User: How can a nanobody grip a surface where oily side chains lie among charged ones and exposed loop backbone? The target is a thioredoxin family protein from Enterococcus.

Target sequence: MKETSISVSEHQKKIPVNKKIAEAYKENTKNFIQINPENLKNIVKEKRNKDIFVYFGRLSCPYCRNFVSLLTKDKLSNFDIYYIDTEDTDENLQIKKERTEYEIDSVPSFIKITKNTFIKFNIEDGNFSNFFGI

Starting nanobody: QVQLVESGGGLVRTGGSLRLSCAASGSISDFALTKWYRQAPGLQREWIATIQSNDRTRYASSVEGRFTGSRENEETVYLYLNNLEPEDTAVYYCEVVDLVEFRSYWGQGTQVTVSS

Model: It has to cover the oily groups while giving buried polar ones partners to replace water. Every structure and outcome here is a model's prediction, with no measurement behind it. Numbering is sequential along each chain, without an antibody scheme, and residues are the binder's unless marked as the target's. Each mutant is compared with the incumbent, the best design so far.

User: Take L to H at position 33 with R to E at position 58. L33 in CDR1 rests on target I33. R58 in CDR2 contacts target N31 and S77 and forms a salt bridge with target D80.

Model: Computed binding goes down sharply, and no reliable pose emerges. An acid facing target D80 could repel it, and histidine is less oily than leucine, but their effects cannot be separated.

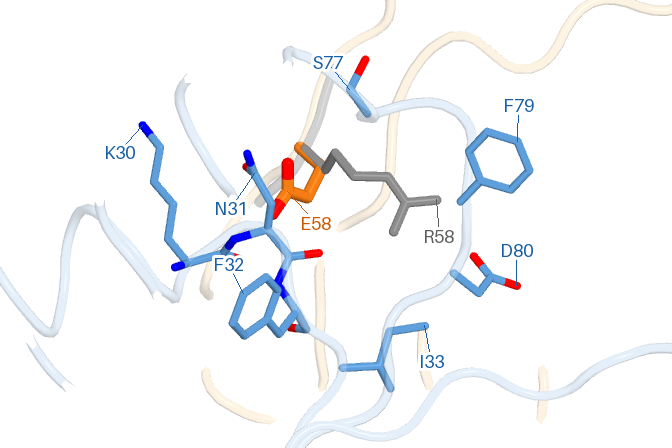
R to E at position 58, overlaid on the earlier pose near target N31, S77 and D80, with the old side chain gray, the new orange and the target blue. Each close-up shows one of several predicted models, with close polar atoms joined by dashes; a bond that most other predictions lack is treated as absent in the text.

User: What about R to Y at position 58 with F to P at position 102? F102 in CDR3 lies against target I43, E46 and K47.

Model: The predicted loss is large, with no trustworthy placement. Tyrosine cannot make the salt bridge, and proline constrains the backbone; either could matter.

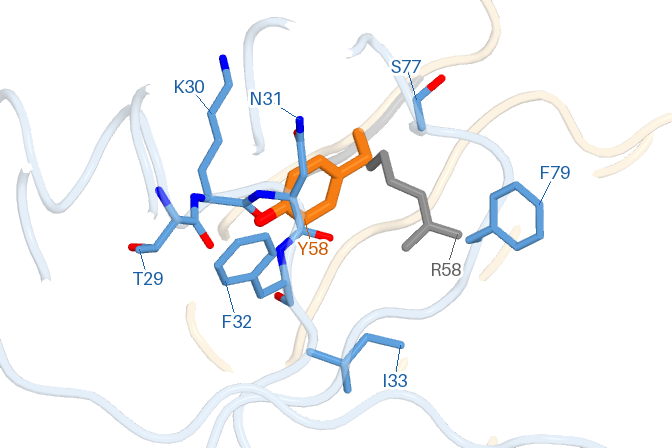
R to Y at position 58, overlaid on the earlier pose near target N31 and S77.

User: And V to T at position 97 with F to G at position 102? V97, also in CDR3, has no consistent contact.

Model: Computed binding goes up, making this the incumbent. T97 grazes target K47, and G102 skims the target's N42 to K47 stretch. R103 now meets target E46 and framework W47 reaches target N78, while Q52 and D55 lose contacts. Removing the ring may let CDR3 settle differently, though neither substitution is tested alone.

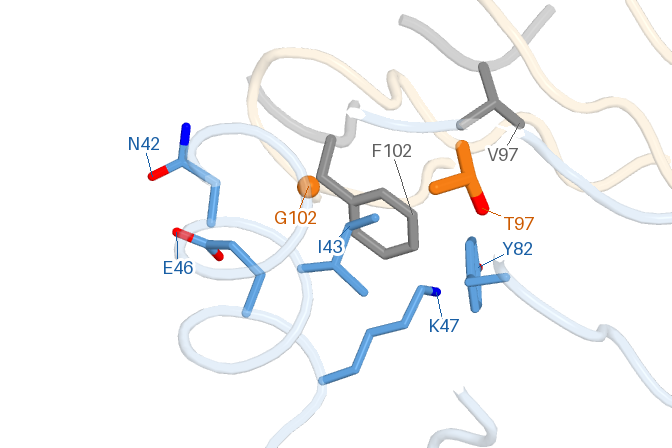
F to G at position 102 and V to T at position 97, near target I43, E46 and K47.

User: R58 now hydrogen-bonds to the backbone of target S77 and F79, besides pairing with target D80. What does R to S at position 58 do?

Model: It is predicted to destabilize the complex. The pose shifts, serine touches only target N31, and W47 leaves target S77 and N78. Arginine's reach and charge probably anchor this side.

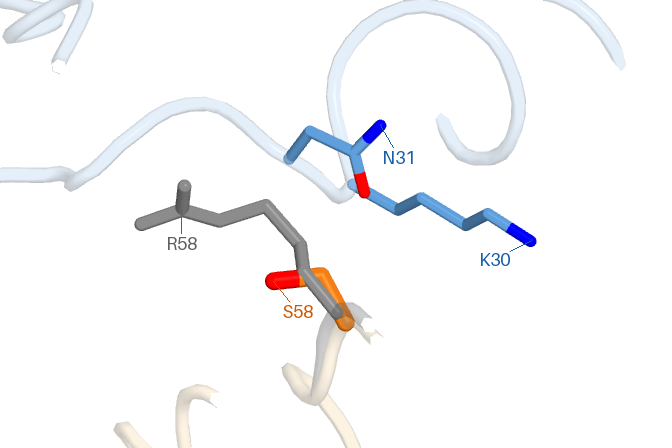
R to S at position 58 near target K30 and N31, with the old binder overlaid on the new pose.

User: R103 in CDR3 forms a salt bridge with target E46. How does R to D at position 103 fare?

Model: The calculation strongly disfavors it. Aspartate finds no lasting partner, the binder shifts, and W47 loses its contacts. Attraction to target E46 has probably become repulsion.

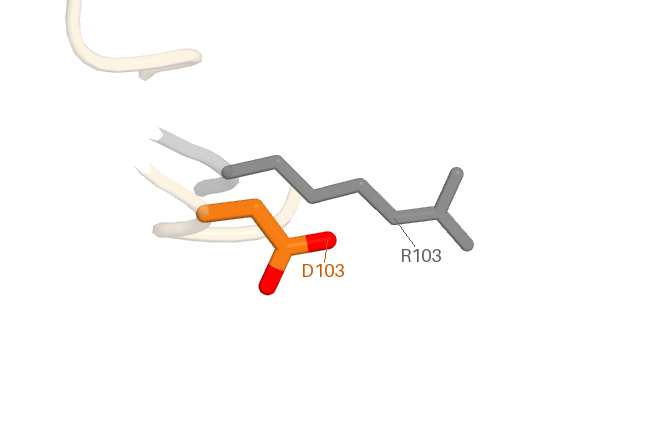
R to D at position 103, with the old binder overlaid on the new pose.

User: Consider S to G at position 53 with G to S at position 102. S53 in CDR2 has no regular partner, and G102 only brushes the target.

Model: That brings a large predicted loss and an uncertain pose. A looser CDR2 or a more restricted CDR3 could be responsible.

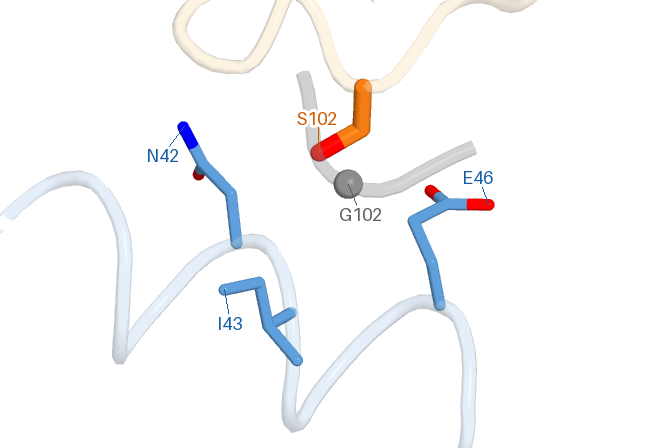
G to S at position 102, near target N42, I43 and E46.

User: How about R to D at position 56 with G to M at position 102? R56 in CDR2 leans on target K30 and hydrogen-bonds to its backbone.

Model: Computed binding goes down steeply, without a dependable pose. Aspartate cannot donate that hydrogen bond, and methionine may crowd CDR3, so the cause is ambiguous.

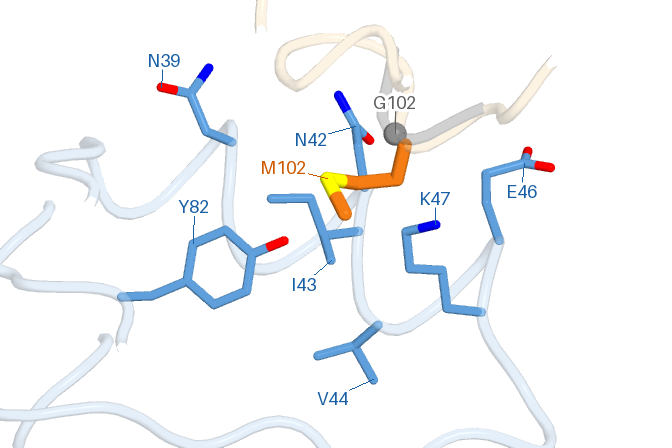
G to M at position 102, overlaid on the earlier pose near target I43, E46 and K47.

User: What of G to R at position 102 alone, where glycine skims target E46 and its neighbors?

Model: It is heavily disfavored by the calculation, and the placement is unreliable. Despite the nearby acid, this arrangement seems to need glycine's small size or flexibility, although the starting design accommodates phenylalanine.

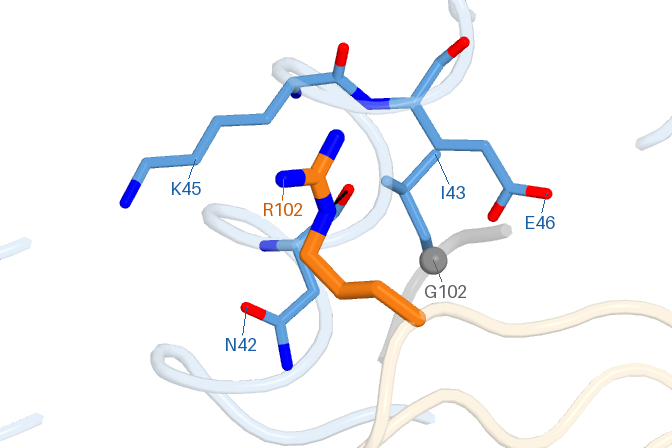
G to R at position 102, near target N42, I43 and E46.

User: D55 in CDR2 no longer holds any target residue. What follows from D to G at position 55?

Model: A predicted gain, which carries forward. Glycine makes no steady contact either, but Q52 and R58 gain hydrogen bonds to target N31's backbone, and F31 meets target I35. A more accommodating CDR2 turn may position its neighbors better.

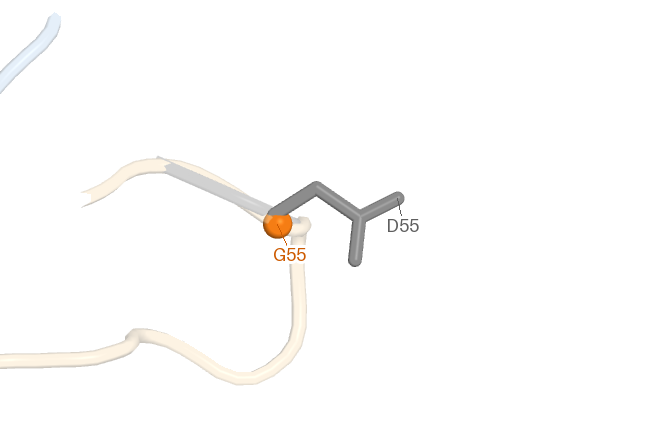
D to G at position 55, with no target residue close enough to show.

User: T34 in CDR1 also lacks a partner. Does T to I at position 34 matter?

Model: Computed binding is about level, so the incumbent stays. Isoleucine gains no contact, and the hydrogen bonds to target N31 disappear, suggesting they are not decisive.

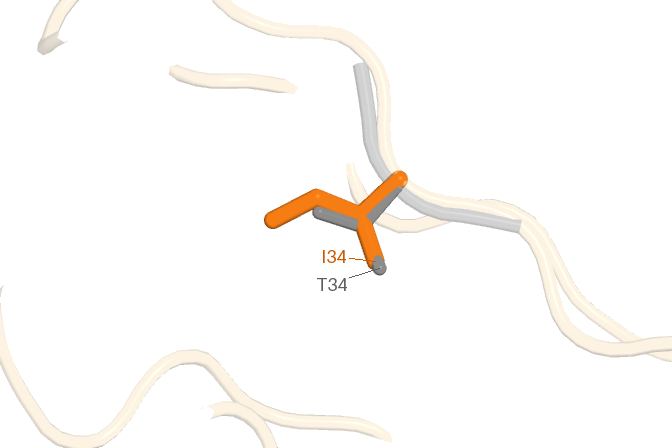
T to I at position 34, with no target residue close enough to show.

User: And R to N at position 103, changing the partner of target E46?

Model: Computed binding goes down. Asparagine still touches target E46 but forms no salt bridge, and L99 leaves target Y82. Contact without positive charge appears insufficient.

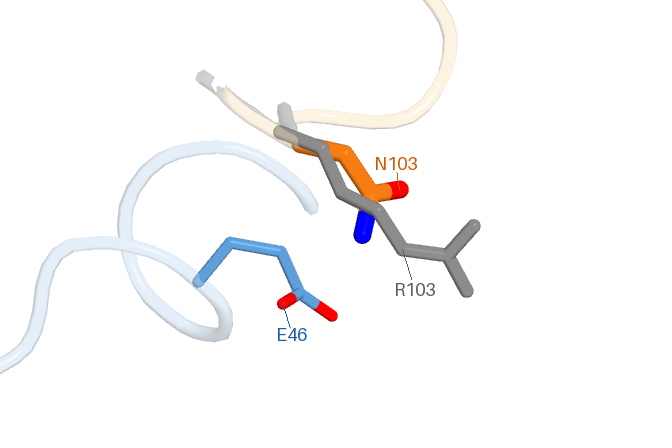
R to N at position 103, beside target E46.

User: Try L to I at position 99 with R to L at position 103. L99 in CDR3 touches target Y82, and its backbone hydrogen-bonds to target N39.

Model: The pair is predicted to destabilize the complex. I99 lies against target N39 and I43 without the hydrogen bond, and L103 touches target E46 without a salt bridge. Those losses may outweigh a new bridge from E95 to target K50.

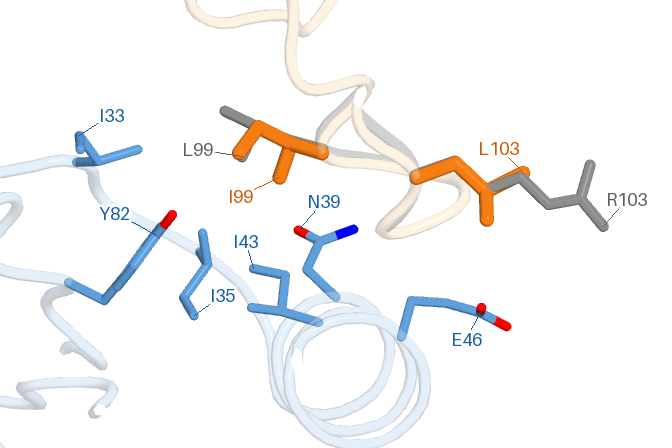
L to I at position 99 and R to L at position 103, near target N39, I43 and E46.

User: What happens with L to F at position 33, where leucine covers target I33?

Model: A large predicted loss. The ring touches target I33 and Y82, but F31 loses target I35, and L99 moves from target Y82 to I35 and I43. The added bulk probably disturbs the neighbors' fit.

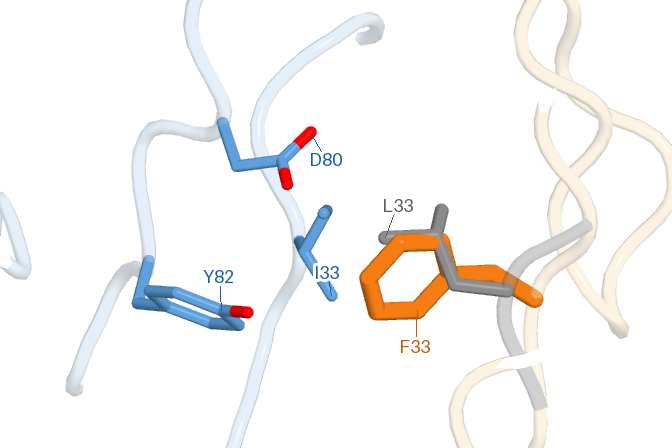
L to F at position 33, near target I33, D80 and Y82.

User: E101 in CDR3 grazes target N42 and E46. What about E to T at position 101?

Model: It is predicted to stabilize the complex and becomes the incumbent. Threonine grazes the same residues, so removing a negative charge near target E46 is a plausible reason. The gain comes despite L99 leaving target Y82 and R56 nearing target K30's positive charge.

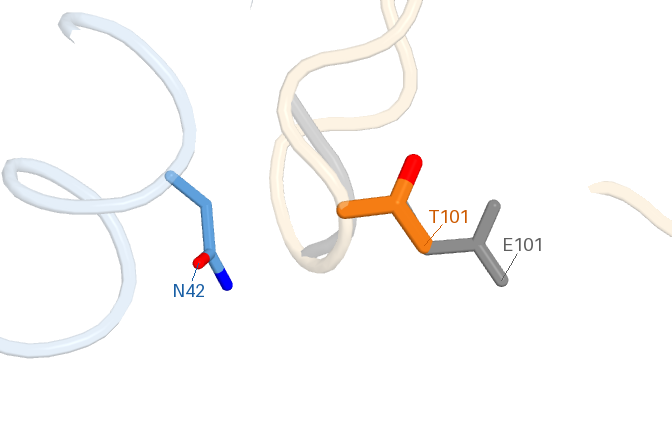
E to T at position 101, beside target N42.

User: A32 in CDR1 has no persistent contact. How about A to I at position 32?

Model: Predicted binding is essentially unchanged, and the incumbent stands. Isoleucine finds no partner, so its extra bulk apparently goes unused.

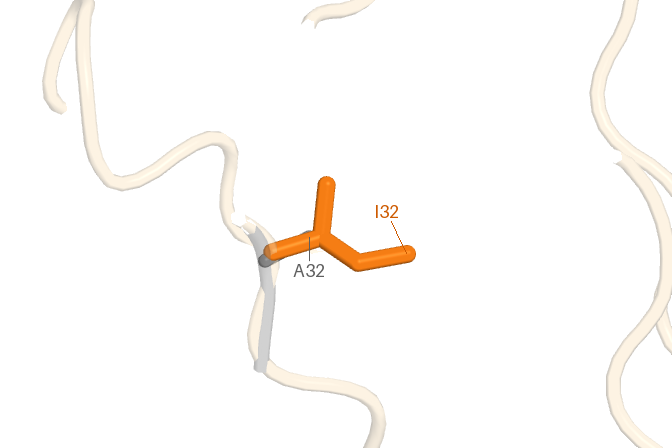
A to I at position 32, with no target residue close enough to show.

User: T97 now rests against target K47. What does T to L at position 97 give?

Model: Computed binding goes down a long way. Leucine only brushes target K47 and Y82, and R58 loses its packing against target S77. The spot may suit a compact side chain better.

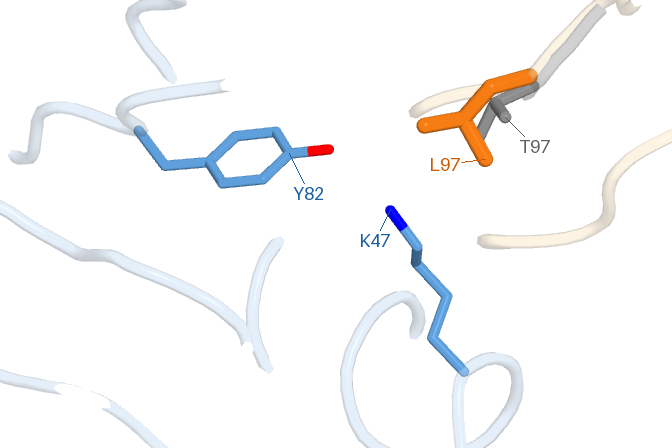
T to L at position 97, near target K47 and Y82.

User: And T to H at position 50, a CDR2 residue with no stable contact?

Model: The calculation strongly disfavors it. Histidine just reaches target D80, and R58 again loses packing against target S77. Crowding is possible, but these small changes do not explain so large a loss.

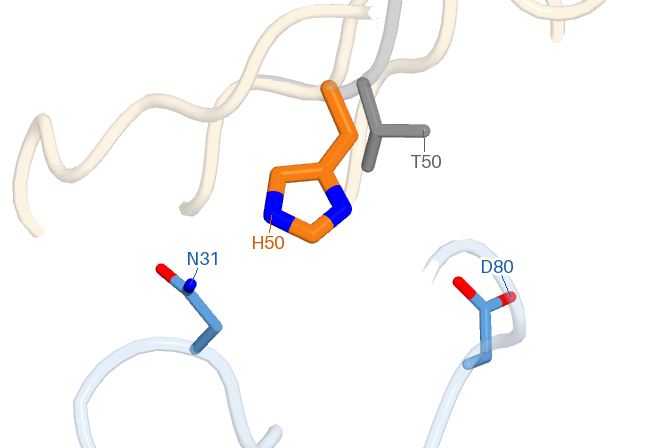
T to H at position 50, near target N31 and D80.

User: What about T to F at position 97 with G to F at position 102, both beside target K47?

Model: The predicted loss is large, and no credible pose results. Two rings may overfill this space, though their separate effects are unknown.

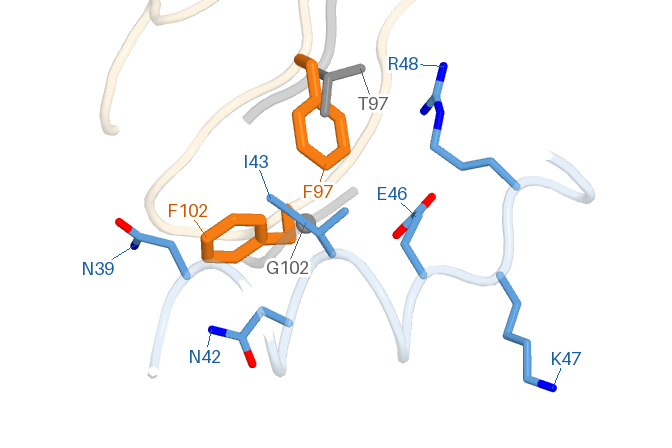
G to F at position 102 and T to F at position 97, near target I43, E46 and K47.

User: Which design comes out best, and what does this target want?

Model: The best combines D to G at position 55, V to T at position 97, E to T at position 101 and F to G at position 102. Its predicted gain over the start is large, and its modelled interface is confident.

Final nanobody: QVQLVESGGGLVRTGGSLRLSCAASGSISDFALTKWYRQAPGLQREWIATIQSNGRTRYASSVEGRFTGSRENEETVYLYLNNLEPEDTAVYYCEVTDLVTGRSYWGQGTQVTVSS

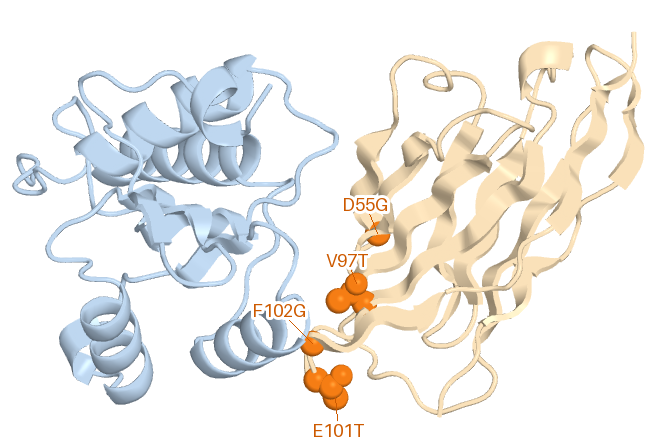
The final complex, target pale blue and binder pale orange, with substituted side chains as orange spheres.

The predictions favor positive charge facing the target's acids: R58 at target D80, where it also bonds to the surrounding backbone, and R103 at target E46. K35 also pairs with target D80, and W47 covers target S77 and N78, though neither is varied. In the oily patch, a medium-sized L33 suits target I33, while F31 and L99 meet target I35 and I43. Backbone hydrogen bonds from L99 and V100 hold target N39 and N42, and R56 bonds to target K30's backbone.

Around these anchors, the calculation prefers glycine at 55 and 102, a compact residue at 97 and neutral threonine at 101. It disfavors giving up the arginine at 58 or 103, placing acids near target E46, and adding bulk at 33, 50, 97 or 102.